Q: The target is a DinB-like domain-containing protein: MTAAPPQAGEYPEPIQRFIDLVPAGDILRTLHEQGTETAVYLRSLSEDLGWARPADDRWSLRELVGHMLDTERVMVAAALHFGRGHECDMPGLNAQGWVDASEYDDRTLADLCNEFEPLRAANVQMFACLDTPDWLRTGTVDGAPYTPRGIAWFLAGHTNYHMDVARAEYA

The starting binder is a nanobody: DVQLQESGGGLVQAGGSLRLSCAASGSIDDLHAIGWWRQAPGKEREFVARIRNNGRIRLADSVKGRFTISIDSAENTLALQMNRLKPEDTAVYYCFATRRRPYWGQGTQVTVSS

The two are predicted to dock like this:
């Protein structure tokens, strides 16, 4: 199950671009290694880059990492509900609104990594405990269909997407 | 591209007050945030206070109730009113701003004698 990518209907079509960024292989291993690799990269940067923005109307690097944290929490809560057989509609996130309400730009990259690594590790354990049929239970997030498998691949691809942006536009 | 110039530092007795000022080369309204950090001898730079472009103010716990941060838009200056000063407030105070990158002033010395 963990090496078979999600099929059509396990995530909404606009999410396909994130699914496409996920390498072949065991998703639990991918998510685990990604958590470590992301933190190693961010900790290697000068903290001055945490303040950097590609343009005036773009997030700082700190805010971009904060958005990754917010996304993980919302989507894993949904995966938990669906994996436990609770067919429901979960609220999505308001990406810009939540970053605006946050103070992520006041937190160092190192401090944000101190939150990201254990958050990812805990979530990998939650996914690891799912039985094969649980991975395929379908619910909705903000009206869009997801399975826990669709969510796991989305998280890997979403993190890859934003870390590609960080490397290309911030450093 | 943004130049910051501090003024108002000096020597003051414990319990006294000082007002620091920071002039910016461009409009403060175009910055994402502007504020103050400080560095005591042998210590790392530490956050003091800042104002975001959405008006939100944040102060370090160590200065809450004693320091006030404000912008004078007409003068295009940032101010830090420091009341009930303590010897542990002795530091070089740096004006700090962000837009697309961080900008730092040269610093002004504040010395609080016991």

Where do they meet?

A: At a largely acidic site: target D48, W51, D105 and D106 in helices, with the R53–D57 stretch and E103 in loops. The binder's CDR2 faces E103 and D106, while CDR3 covers W51 and reaches D56. Numbering is sequential along each chain, not by an antibody scheme. Every structure and outcome here is computed, and none is measured.

Q: What does H32R in the binder do to binding?

A: Predicted binding becomes much weaker. H32, in CDR1, rests against target R53, and the variant has no reliable pose. Adding positive charge there might be unwelcome in this design, but the cause is uncertain.

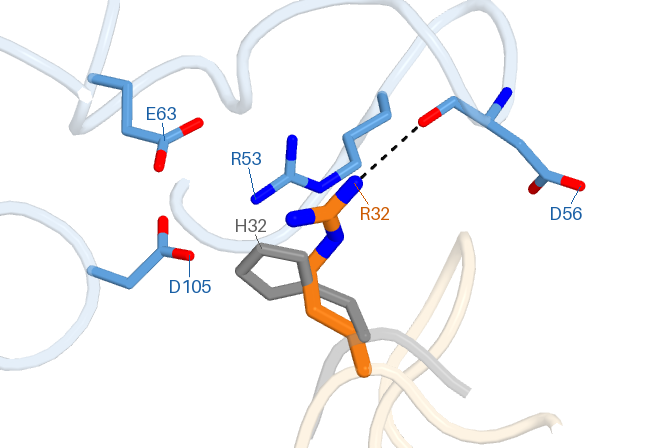
H32R near target R53 and D56, with the old side chain gray, the new one orange and target residues blue. Each close-up shows one of several predicted models, with close polar atoms joined by dashes; the description keeps to bonds found in a majority of the models.

Q: True or false: N54D with T98S would cost some binding.

A: True, a loss is predicted. In CDR2, position 54 gives up a glancing contact with target D100. In CDR3, serine still touches target W51 but lacks threonine's methyl group. Thinner packing or added acid near an acidic surface could be responsible, despite new contacts with target E103 and D48.

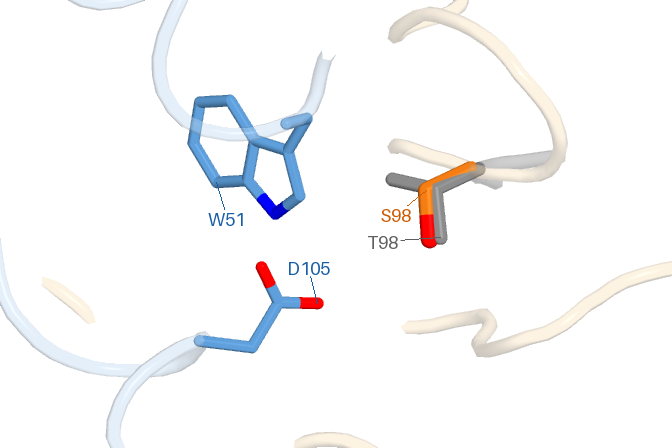
T98S with target W51 and D105.

Q: How does R99K compare with the current lead, still the starting design?

A: It is expected to bind more weakly. R99, in CDR3, lies against target D56 and forms a salt bridge with it, whereas lysine only grazes D56 and R53. The charge is unchanged, so arginine's reach and broad tip probably matter.

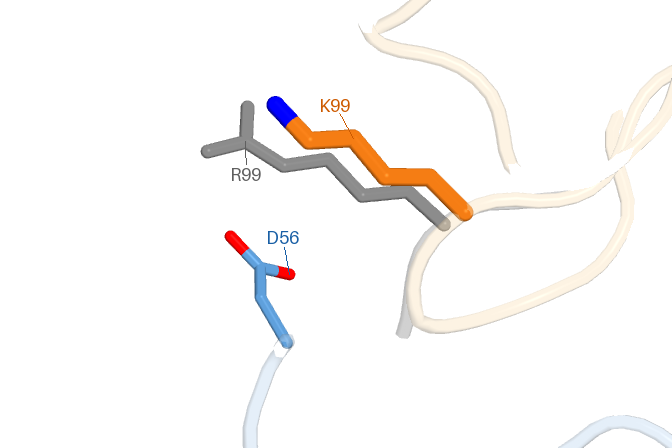
R99K with target D56.

Q: Is the combination of R52K, F96L and P102E deleterious?

A: Yes, severely so in the prediction. Binder R52 bridges target E63 and E103, F96 sits on target W51, and P102 meets both W51 and D48. No credible pose remains. Glutamate beside D48 could be repelled, but this step cannot separate the substitutions.

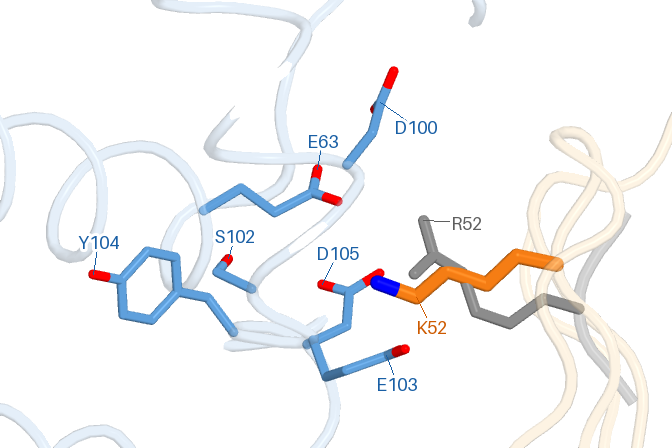
R52K with target residues including E63 and E103.

Q: What consequence does P102V have?

A: Modelled binding becomes stronger, making this the current lead. Valine keeps this CDR3 position against target D48 and W51, while binder framework W104 gains a hydrogen bond to D48 and packing on W51. Removing proline's backbone constraint may let the loop settle better.

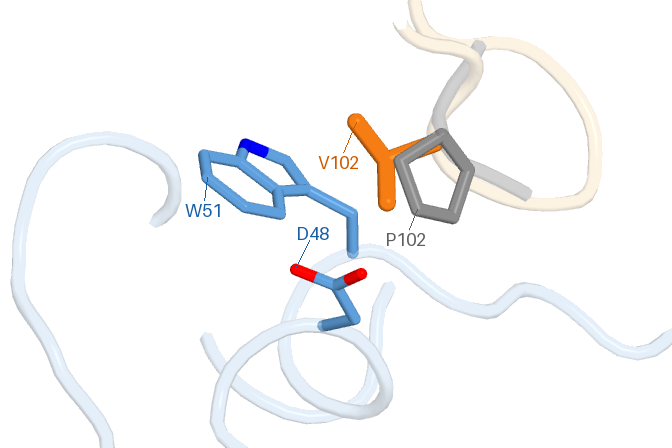
P102V with target D48 and W51.

Q: True or false: A33K with R52K would weaken binding.

A: False; a gain is predicted, and both carry forward. A33, in CDR1, has no lasting contact, but lysine forms salt bridges with target D105 and D106 and a hydrogen bond to the D105 backbone. K52 keeps the bridge to target E103 while losing arginine's hydrogen bonds to the backbone of target D100 and S102. K33 looks the likelier contributor, though it is not tested alone.

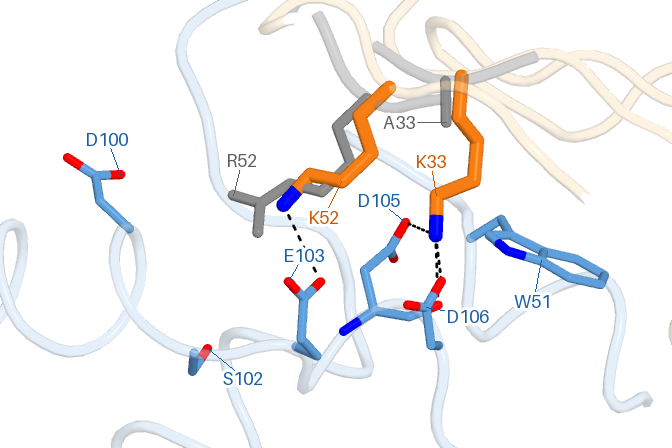
R52K and A33K with target residues including E103, D105 and D106.

Q: How does K52T with R100K compare with the current lead?

A: It is expected to bind far more weakly. Short, neutral threonine loses the bridge to target E103. In CDR3, K100 retains the backbone-to-backbone hydrogen bond with target R53, but loses arginine's packing on A55 and D56 and its hydrogen bond to the P54 backbone. Either loss could matter.

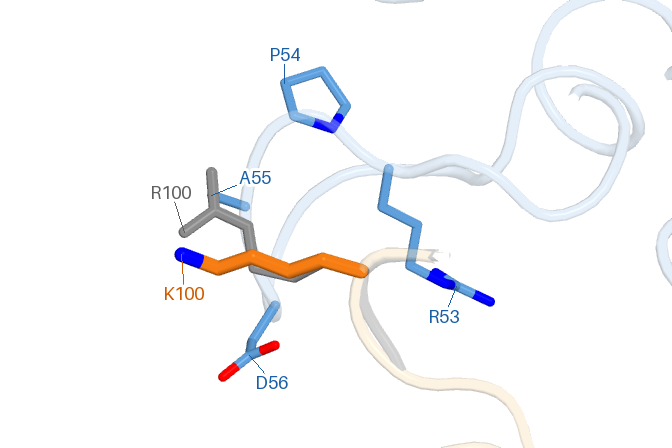
R100K with target R53, P54, A55 and D56.

Q: Is R100L deleterious?

A: No, it is roughly neutral in the prediction, and the current lead keeps R100. Leucine loses the bond to target P54 but preserves the backbone bond with R53 and the packing on A55 and D56. This position seems to need packing more than charge.

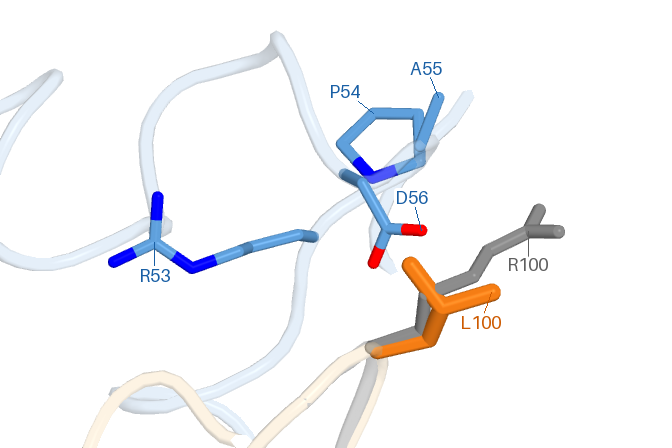
R100L with target R53, P54, A55 and D56.

Q: What happens with K33P and F96L?

A: Predicted binding falls sharply, with no dependable pose. Proline cannot make lysine's salt bridges to target D105 and D106 and may distort CDR1. Leucine also offers target W51 less surface than phenylalanine does. Their separate effects are unknown.

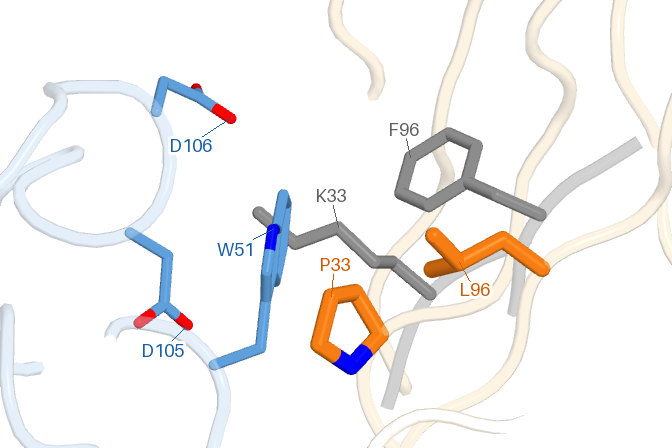
K33P and F96L with target W51, D105 and D106.

Q: True or false: R58S would cost some binding.

A: True, and the predicted cost is large. R58, in CDR2, rests on target D106 and pairs with its charge. Serine makes no lasting contact, and binder F96 also loses its hold on target W51. R58 may therefore help position the wider interface.

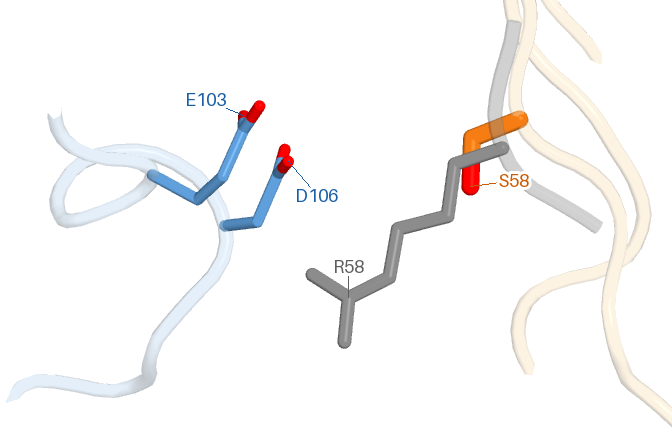
R58S with target E103 and D106.

Q: How does F96Y with R99L compare with the current lead?

A: It is modelled as binding much more weakly. Tyrosine still lies against target W51, but leucine forfeits the salt bridge and only brushes target D56 and R53. Given the R99K result, losing arginine is the likelier cause, although tyrosine's hydroxyl could contribute.

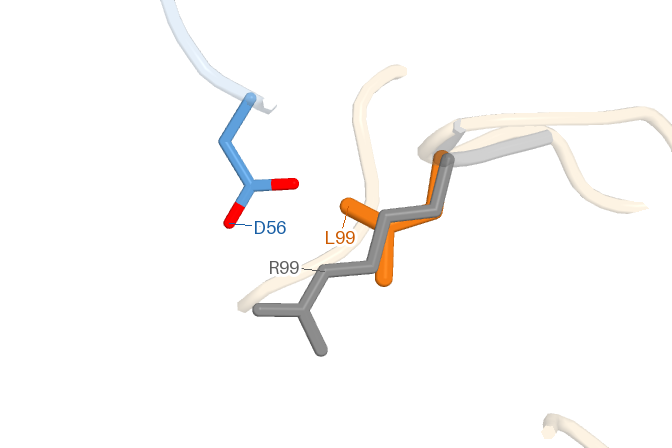
R99L with target D56.

Q: Is F96M deleterious?

A: No, predicted binding is about the same, and F96 stays. Flexible, nonpolar methionine maintains contact with target W51, though binder W104 loses its hydrogen bond to target D48. An aromatic ring appears dispensable here.

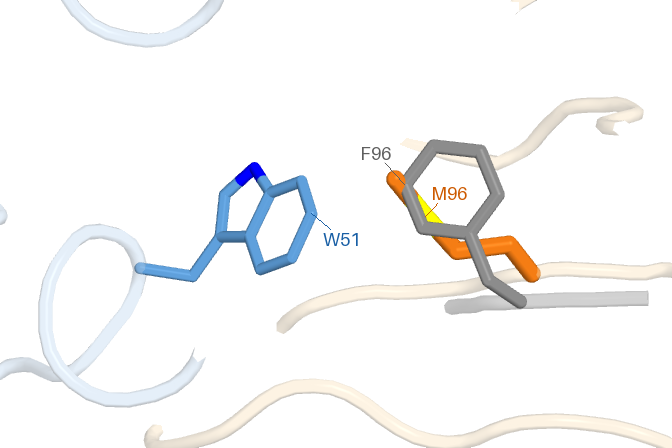
F96M with target W51.

Q: What effect does V102F have?

A: Computed binding becomes much weaker. Phenylalanine touches target W51 but no longer D48. Binder F96 and framework W37 lose contact with W51, and W104 loses its bond to D48. The bulky ring probably displaces its neighbours, and a new hydrogen bond from binder R56 to the target A101 backbone does not compensate.

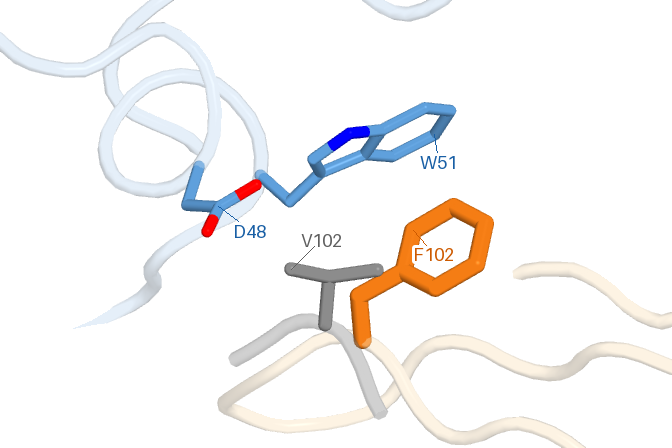
V102F with target D48 and W51.

Q: True or false: V102T would weaken binding.

A: True, greatly so in the prediction, which finds no reliable pose. Threonine is close to valine in shape but swaps a methyl for a hydroxyl. That suggests the spot against target W51 and D48 prefers a nonpolar group.

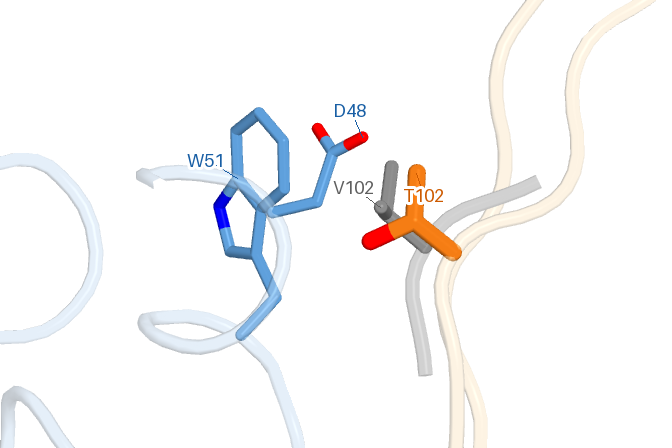
V102T with target D48 and W51.

Q: How does the R58Y, F96W and T98L variant compare with the current lead?

A: It is expected to bind far more weakly, and its pose is unresolved. Tyrosine removes the charge that pairs with target D106, while tryptophan and leucine add bulk against target W51. Lost attraction and crowding are both plausible.

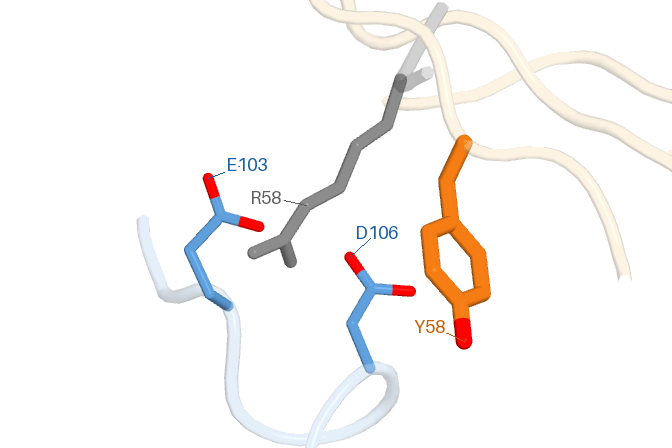
R58Y with target E103 and D106.

Q: Is the combination of D30S, H32R and R56K deleterious?

A: No, it is predicted to be advantageous and becomes the current lead. Binder position 30, in CDR1, has no stable contact before or after. R32 keeps histidine's packing on target R53 and its hydrogen bond to the target D56 backbone, despite the like charge of R53. Binder K56, in CDR2, preserves the bridge to target E103. Binder R58 gains packing on E103, while R99 loses packing on D56.

These contacts do not clearly explain the gain, though D30S may help by removing negative charge. H32R alone fares badly in the starting design, so its effect seems to depend on the surrounding sequence.

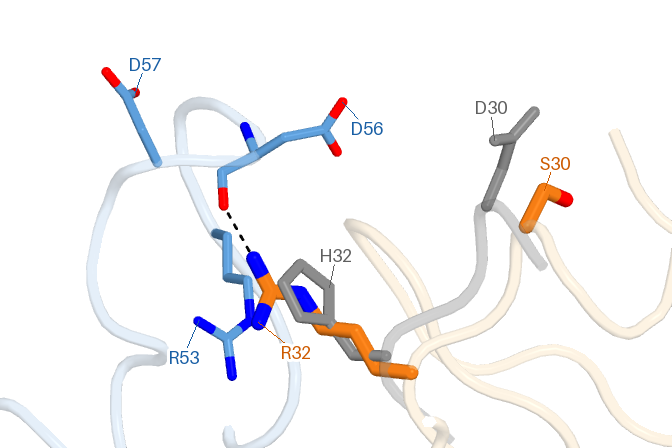
H32R and D30S with target R53, D56 and D57.

Q: Which design is best overall?

A: That one, carrying D30S, H32R, A33K, R52K, R56K and P102V. It is predicted to bind far better than the start, with a confidently modelled interface: DVQLQESGGGLVQAGGSLRLSCAASGSIDSLRKIGWWRQAPGKEREFVARIKNNGKIRLADSVKGRFTISIDSAENTLALQMNRLKPEDTAVYYCFATRRRVYWGQGTQVTVSS

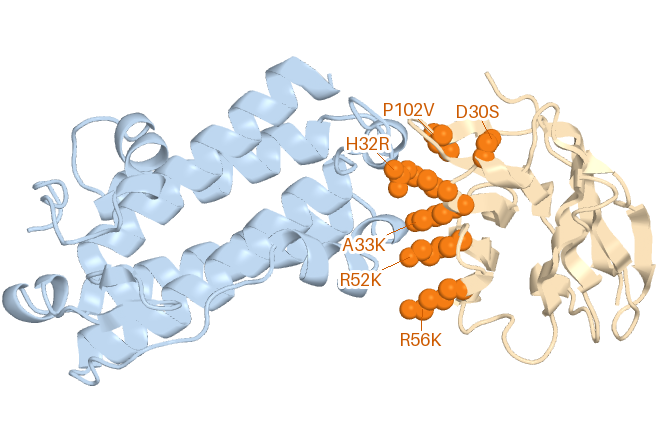
The final complex, with the target pale blue, the binder pale orange and side chains that differ from the start as orange spheres.

Q: What does this target want from a binder?

A: The predictions favor positive side chains facing its acids: binder K33 at target D105 and D106, binder R50, K52 and K56 at E103, R58 at D106, and R99 at D56. Even lysine falls short at 99, whereas leucine can supply the packing at 100.

Around target W51, they favor a close-fitting cluster of binder W37, phenylalanine or methionine at 96, T98, a small nonpolar valine at 102, and W104. They disfavor giving up arginine at 58 or 99, and putting a bulky or polar side chain at 102.